A tyrosine on a β-strand, with a phenylalanine two positions along, marked the site addressed in this run. The target was a type II toxin-antitoxin system HicB family antitoxin from Vagococcus fluvialis, or possibly one domain of it, and the binder was an antibody Fv.

Target sequence: MELVEYVAVFQELNDQFYVFFPDLPGVETFGNSLVASKEEAEKILQDSIIDTSNIPVATNIGRFEELYPKDILSLVQAKI

Starting Fv: VH: DVQLQESGPSLVKPSQTLSLTCSVTGDSFSSKALSWIRKFPGNRLEYMGFVLGSGSGEYNPSLKSRISITRDTSKNQYYLDLNSVTTEDTATYYCANIQLDYWGQGTLVTVSA VL: DIVLTQSPATLSVTPGNSVSLSCRASQSVYLRLHWYQQKSHESPRLLIKYAALLESGIPSRFSGSGSGTDFTLSINSVETEDFGMYFCQQGLSDIATFGGGTKLEIK

Here is the predicted structure of the unmutated complex.
């Protein structure tokens, strides 16, 4: 089993969390709580992987910690 | 609270290097990353580039190799160097945090013979 | 190269009326579009992030909408303090770009 990891950025928007992946433009979702949004992020990331032979290179979380210093970040895994 | 303040000369001659300093105060600026932006006469904004806490950064391709953005890790100071200036580099220069929600007051730099 | 085109270039309004400012991107920026206000002799001030999230301390008469390539900043019941320049900014690329701005002025 091979795994890939991408950083997700979590932004509180009204009563929801907006979640996006900086390395994967257009892969975004919402959750009604932080826990729920992490679950949705896992699902949308997994669903976004169509061609396992051409997967974007993941950026190190340290870079995103410097680019999004005020946001919640989490590593999210998907099976390939 | 975070405060950013630009300092440097207000007048630079063509072909010289424009050098500016951004001084950062306040406990919450521990992220260490900082951006430089300028506003031309006529209200056009141009993002110039950033430097990260690691010392690496990226620059607007339009500034080619003329620009250098650096930091002094001991002073909470960030520097902009722009080489070989022309009158087209006349602008108000701002430093800002990486997410662009805190900006300095800006400093007008005029490039004139 | 993501180009942001703002319209109109100038918008004259009587205080109390409502206005909408447009920002159009040359390619999708998804929701990574932000709005700034800049008054004369002041620094830019973040109003709205991620198309619609109102920044803390910004009056509720400001709102944002849109996604992808078409974005709108709306001001309900313009107040005299709202006159100035408004800029959109894309945050999709590491090197940001700004729109050309809309000047909001008193009629």
């Amino acid at each position: 089993m091979e795994l890939v990891e991408y950083v997700a950025v979590f932004q509180e928007l009204n009563d929801q969390f907006y979640v996006f992946f900086p390395d994967l433009p257009g892969v975004e979702t919402f959750g009604n709580s932080l826990v729920a949004s992490k679950e949705e992020a896992e699902k949308i990331l997994q669903d976004s992987i169509i061609d396992t032979s051409n997967i974007p290179v993941a950026t190190n979380i340290g870079r995103f910690e410097e680019l999004y210093p005020k946001d919640i970040l989490s590593l999210v895994q998907a099976k390939i | 609270d975070v405060q950013l303040q630009e300092s440097g000369p207000s007048l630079v001659k063509p072909s010289q290097t424009l050098s500016l300093t951004c001084s950062v105060t306040g406990d919450s600026f521990s992220s260490k990353a900082l951006s430089w932006i300028r506003k031309f006469p006529g209200n056009r904004l141009e993002y110039m580039g950033f430097v990260l806490g690691s010392g690496s950064g990226e620059y607007n391709p339009s500034l080619k190799s003329r620009i250098s953005i650096t930091r002094d890790t001991s002073k909470n100071q960030y520097y902009l160097d722009l080489n070989s200036v022309t009158t087209e580099d006349t602008a108000t220069y701002y430093c800002a945090n990486i997410q662009l929600d805190y900006w300095g007051q800006g400093t007008l730099v005029t490039v004139s013979a | 190269d993501i180009v942001l085109t703002q319209s109109p270039a100038t918008l004259s309004v009587t205080p109390g009326n409502s206005v909408s400012l447009s920002c159009r991107a040359s390619q999708s920026v998804y929701l990574r579009l932000h709005w700034y206000q800049q008054k004369s002799h002041e620094s830019p001030r973040l109003l709205i992030k991620y198309a619609a999230l109102l920044e803390s301390g910004i009056p509720s008469r400001f709102s944002g909408s849109g996604s992808g390539t078409d974005f709108t900043l709306s001001i309900n019941s313009v107040e005299t303090e709202d006159f100035g320049m408004y800029f959109c900014q894309q945050g999709l690329s590491d090197i940001a770009t700004f729109g050309g701005g809309t000047k909001l002025e008193i009629k």

All structures and binding effects described here were predicted, and none was measured. Numbering runs sequentially along each chain and follows no antibody scheme. Binder residues are labelled heavy or light, and each trial was compared with the parent, the best design up to that point.

## Trial 1: light 92

Light L92->I altered a CDR-L3 leucine that only grazed target P25. The mutation was predicted to be tolerated, with no real gain, and the parent was kept. Isoleucine grazed the same proline, so the branching probably mattered little at so marginal a contact.

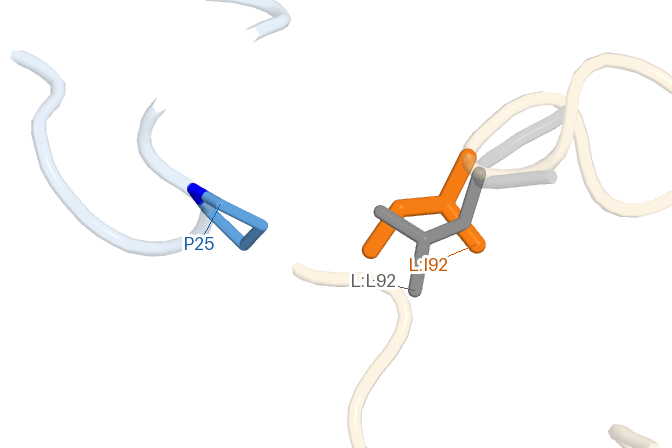
Light L92->I beside target P25, with the old side chain in gray, the new one in orange and target residues in blue. In every panel, a dashed line is a polar contact in that particular model; some don't hold up in repeat predictions, and the text doesn't count them.

## Trial 2: heavy 31

Heavy S31->G removed a CDR-H1 side chain that brushed target E66 and P69. Predicted affinity was essentially unchanged, and the parent stayed. Glycine made no lasting contact, while heavy Q99 gained packing against target K70 and lost its hydrogen bond to target D71. The serine apparently contributed little.

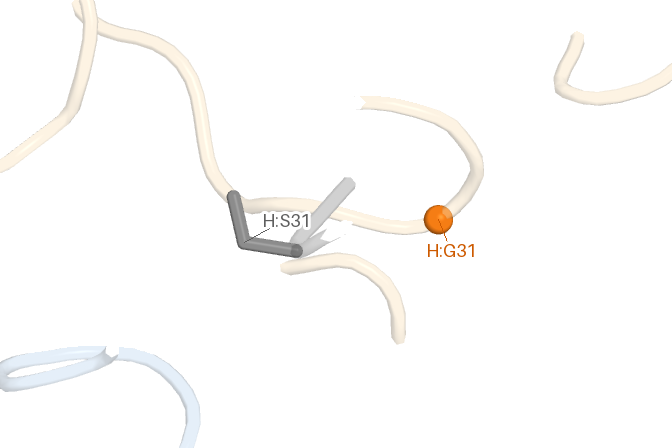
Heavy S31->G, with the old binder laid onto the new pose and no target residue close enough to draw.

## Trial 3: light 31

Light L31->V shortened a CDR-L1 residue that rested against target Y18. The variant underperformed in silico and was dropped. Valine lay against target E28 instead, exchanging an aromatic partner for a carboxylate to which its side chain could offer no hydrogen bond. That trade may explain the loss.

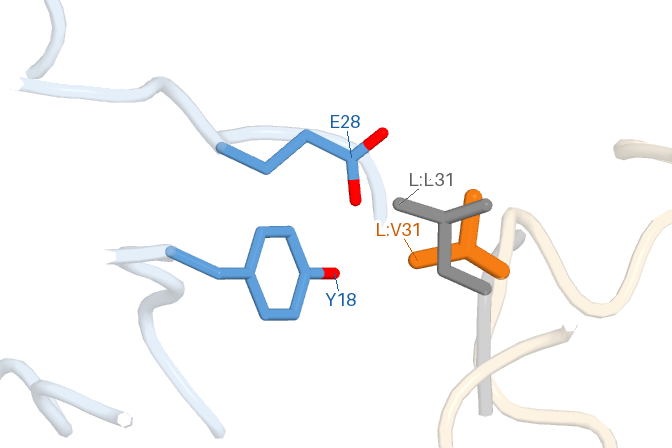
Light L31->V with target Y18 and E28.

## Trial 4: heavy 50

Heavy F50->W enlarged the CDR-H2 ring that leaned on target L67, in a helix. The calculation strongly disfavored it, and the parent was retained. No reliable binding pose emerged, so new contacts could not be read. The larger indole may not have fitted where the phenyl ring sat.

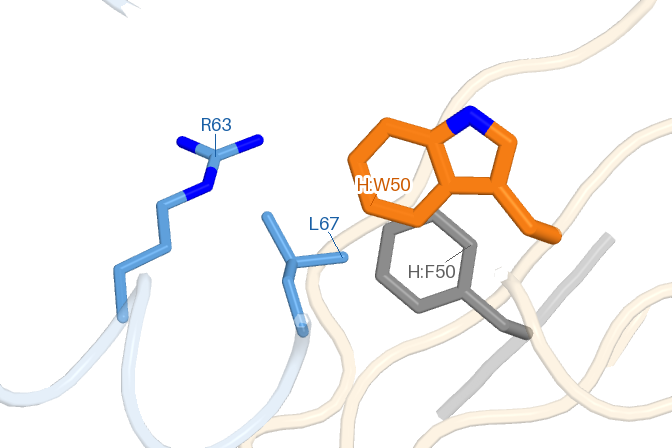
Heavy F50->W with target R63 and L67.

## Trial 5: light 93

Light S93->E put a negative charge at a CDR-L3 position with no persistent target contact. The variant was level with the parent by the score and was not adopted. Glutamate found no partner either, which probably explains the indifference.

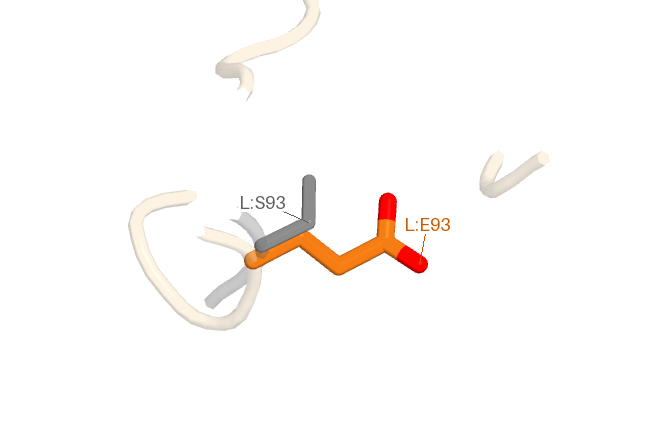
Light S93->E, with no target residue near enough to draw.

## Trial 6: light 50

Light Y50->P replaced a CDR-L2 tyrosine that lay across target Q11, Y18 and F20. Predicted affinity increased, and the variant became the parent. Proline nestled against target L13 and Y18. Light R32 now also reached target Y18, and heavy Q99 packed against target K70. A compact, rigid residue may have let the neighboring side chains settle closer to the target's strands.

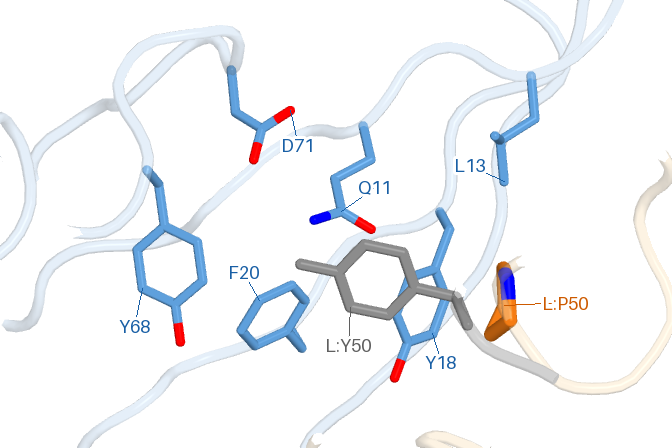
Light Y50->P with target Q11, L13, Y18, F20, Y68 and D71.

## Trial 7: light 30

Light Y30->S took away the CDR-L1 ring covering the target's loop at P25 and G26. The result was inferior by the score and was discarded. Serine hydrogen-bonded to target E28 but left the loop uncovered. Light L31 also lost contact with target E28, light P50 with target Y18, and heavy S54 lost a hydrogen bond to target E66. The new polar contact apparently could not replace the ring's broad packing.

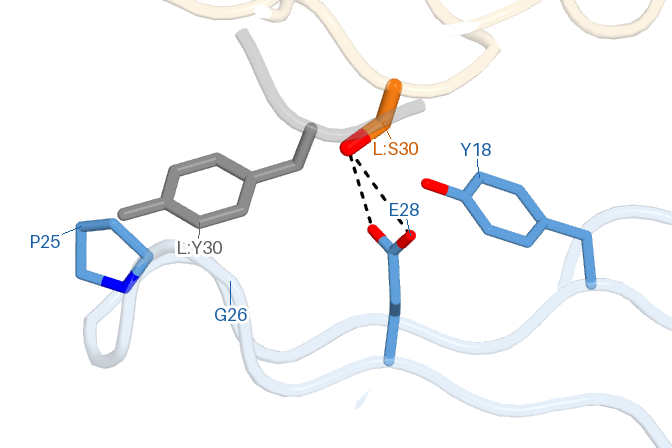
Light Y30->S with target Y18, P25, G26 and E28.

## Trial 8: light 32

Light R32->L changed a CDR-L1 arginine that lay against target Y18 and F20 and hydrogen-bonded to target Y68. The mutation was predicted to be severely damaging and was rejected. The complex could no longer be modelled with confidence. Arginine can stack on aromatic rings while donating hydrogen bonds, and leucine probably lacked both the reach and the polar tip needed here.

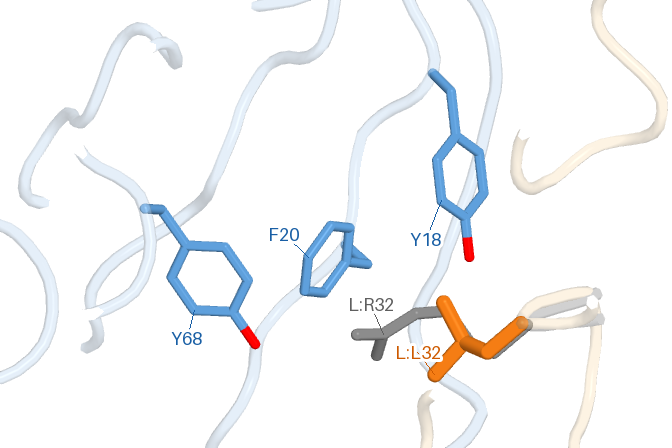
Light R32->L laid onto the earlier design's pose, with target Y18, F20 and Y68.

## Trial 9: light 50 and 54

Light P50->M and light L54->Q were made together in CDR-L2. The proline had touched target L13 and Y18, and the leucine had formed a backbone hydrogen bond to target N14. Predicted affinity decreased sharply, so the parent stood.

Methionine lay on target Y18 and F20, much as the original tyrosine had, and glutamine held no steady contact. Light R32 gained a hydrogen bond to the backbone of target F21, and light L92 packed against target P25. However, heavy S54 lost its hydrogen bonds to target E66, and heavy Q99 left target K70. The whole Fv may have shifted, but the blame could not be assigned to either mutation.

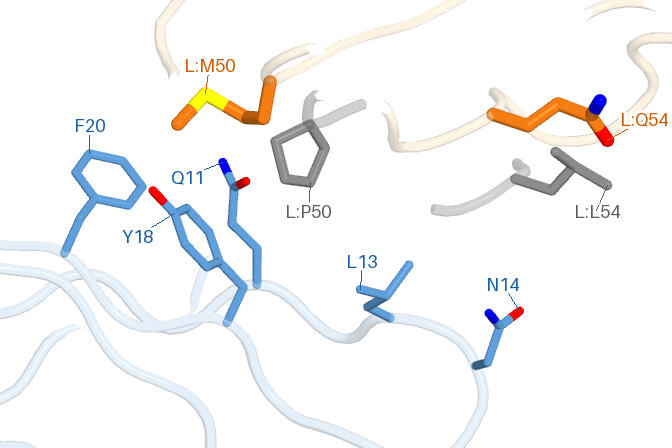
Light P50->M and L54->Q with target Q11, L13, N14, Y18 and F20.

## Trial 10: light 32

Light R32->Y placed a ring where arginine had met target Y18, F20 and Y68. The variant underperformed badly in silico and was set aside. As with leucine, no trustworthy pose was found. Aromatic bulk and a hydroxyl seemed no substitute for a long, flexible, positively charged side chain among these rings.

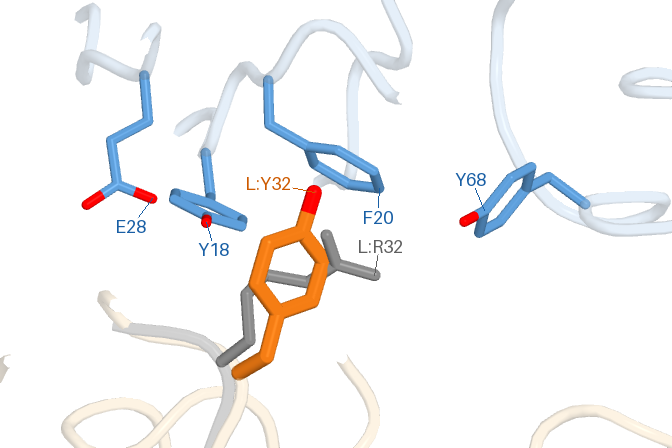
Light R32->Y laid onto the earlier design's pose, with target Y18, F20, E28 and Y68.

## Trial 11: heavy 54

Heavy S54->G trimmed a CDR-H2 serine that hydrogen-bonded to target E66 through both backbone and side chain. The calculation neither favored nor disfavored it, and the parent remained. Glycine only skimmed the glutamate. The contacts did not explain why the loss cost nothing, though hydrogen bonds exposed to water often add little.

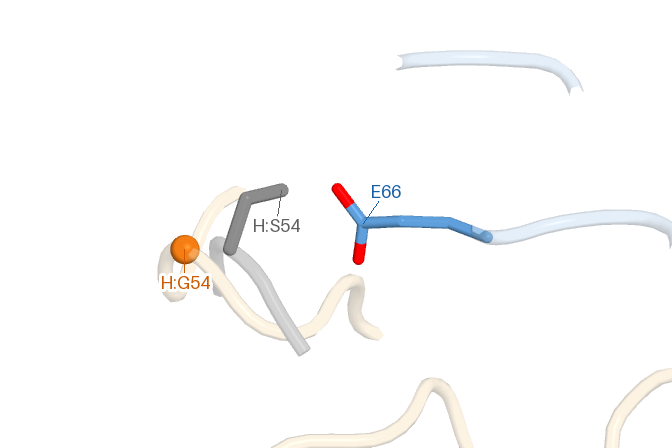
Heavy S54->G with target E66.

## Trial 12: heavy 99 and light 53

Heavy Q99->E was combined with light L53->F. The CDR-H3 glutamine had rested on target P69 and K70, and the CDR-L2 leucine on target L13. The pair was superior by the score, and both mutations were carried forward.

Glutamate kept the same partners and placed a negative charge near the lysine, although no salt bridge was seen. Phenylalanine held target L13 and extended to target F30. Either charge complementarity or wider hydrophobic coverage could have helped, since neither mutation was tested alone.

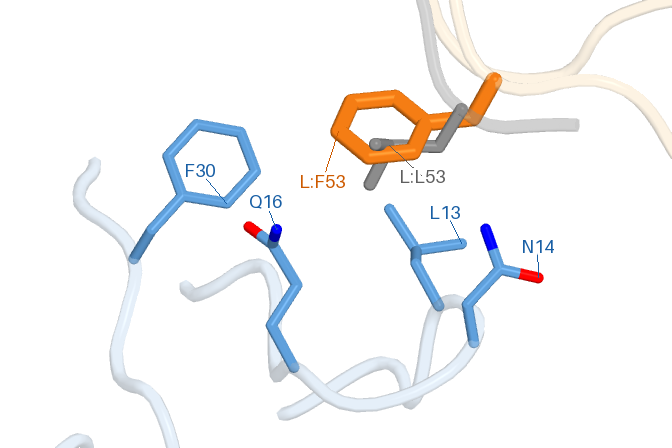
Light L53->F with target L13, N14, Q16 and F30.

## Trial 13: light 30

Light Y30->I substituted a branched aliphatic side chain for the ring on target P25 and G26. The calculation disfavored the mutation, and it was not kept. Isoleucine touched target G26 and E28 but missed P25. Light F53 also came off target F30, and heavy S54 lost its backbone hydrogen bond to target E66. Both serine and isoleucine had given up the proline, suggesting that this loop suited a flat aromatic face.

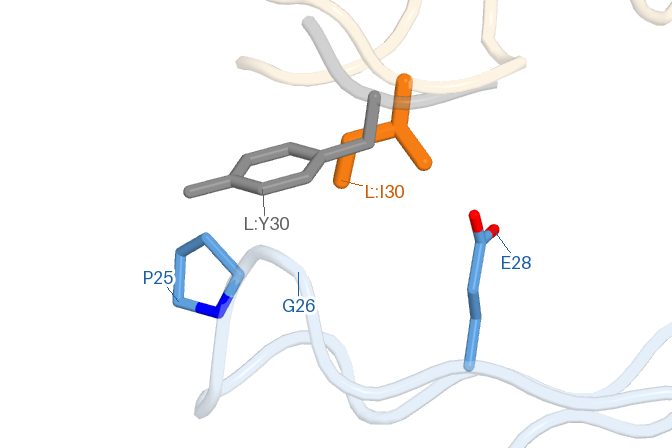
Light Y30->I with target P25, G26 and E28.

## Trial 14: light 31

Light L31->S made a small polar residue of the leucine, which by then touched target Y18 and F30. The mutation was predicted to be advantageous, and the variant became the parent. Serine kept the contact with target Y18 and hydrogen-bonded to target E28 through both backbone and side chain. Valine, tried in an earlier parent, had done neither, so the gain probably came from satisfying the glutamate rather than from smaller size alone.

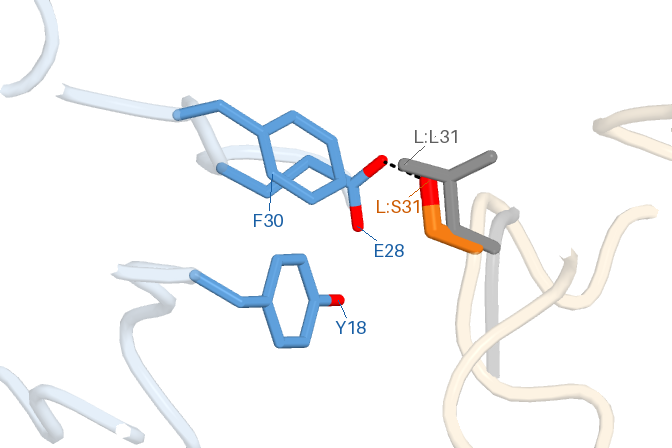
Light L31->S with target Y18, E28 and F30.

## Trial 15: heavy 102 and light 32

Heavy Y102->L was paired with light R32->V. The CDR-H3 tyrosine had no stable target contact in this parent, whereas the arginine still engaged target Y18, F20 and Y68. Predicted affinity decreased steeply, and both mutations were dropped. No dependable pose was obtained. The earlier substitutions at light 32 made loss of the arginine the likelier cause, although this trial could not separate the two.

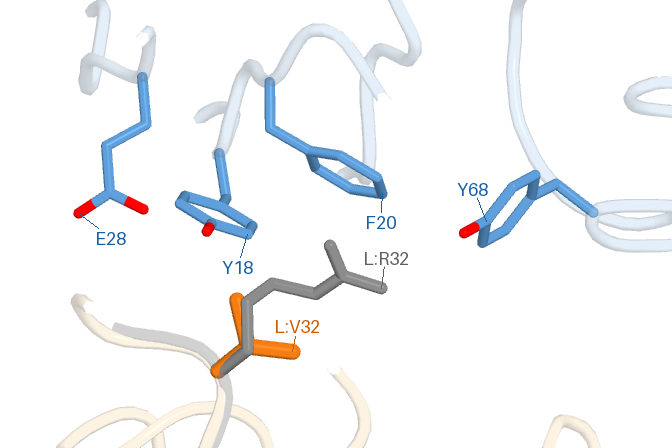
Light R32->V laid onto the earlier design's pose, with target Y18, F20, E28 and Y68.

## The resulting design

The best design came from trial 14 and carried light L31->S, Y50->P and L53->F, together with heavy Q99->E. It far outperformed the starting Fv in silico, and its interface was modelled with confidence.

Final Fv: VH: DVQLQESGPSLVKPSQTLSLTCSVTGDSFSSKALSWIRKFPGNRLEYMGFVLGSGSGEYNPSLKSRISITRDTSKNQYYLDLNSVTTEDTATYYCANIELDYWGQGTLVTVSA VL: DIVLTQSPATLSVTPGNSVSLSCRASQSVYSRLHWYQQKSHESPRLLIKPAAFLESGIPSRFSGSGSGTDFTLSINSVETEDFGMYFCQQGLSDIATFGGGTKLEIK

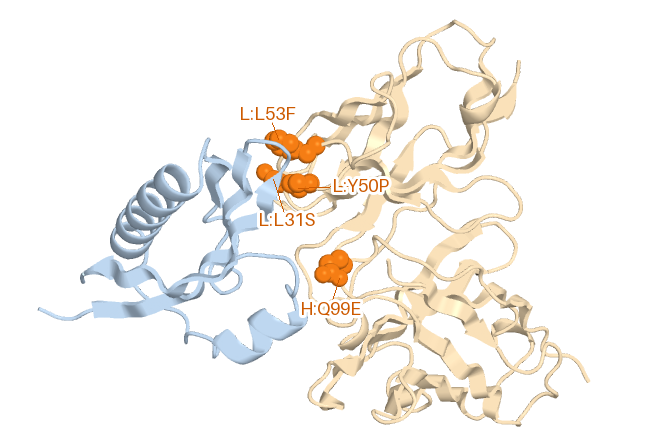
The whole final complex, with the target in pale blue, the binder in pale orange and side chains that differ from the start as orange spheres.

## What the predictions favored

On the light chain, the predictions favored arginine at 32 against target Y18, F20 and Y68, and tyrosine at 30 over target P25 and G26. They preferred a small hydrogen-bonding residue at light 31 for target E28, and compact proline at light 50 against target L13 and Y18. Light F53, on target L13, Q16 and F30, was supported only jointly with heavy E99, beside target P69 and K70.

On the heavy chain, phenylalanine was preferred to tryptophan at 50, against target L67. Heavy I98 packed on target L67 and P69, and heavy L52 and G53 met target E66. Salt bridges joined heavy E58 and light D94 to target R63, and heavy D101 to target K70. These latter positions were never varied, so their importance remained untested.

The predictions argued against replacing light R32, removing the ring at light 30, placing valine at light 31, enlarging heavy F50, or combining light M50 with Q54. The mutations tried at light 92 and 93 and heavy 31 and 54 made little computed difference.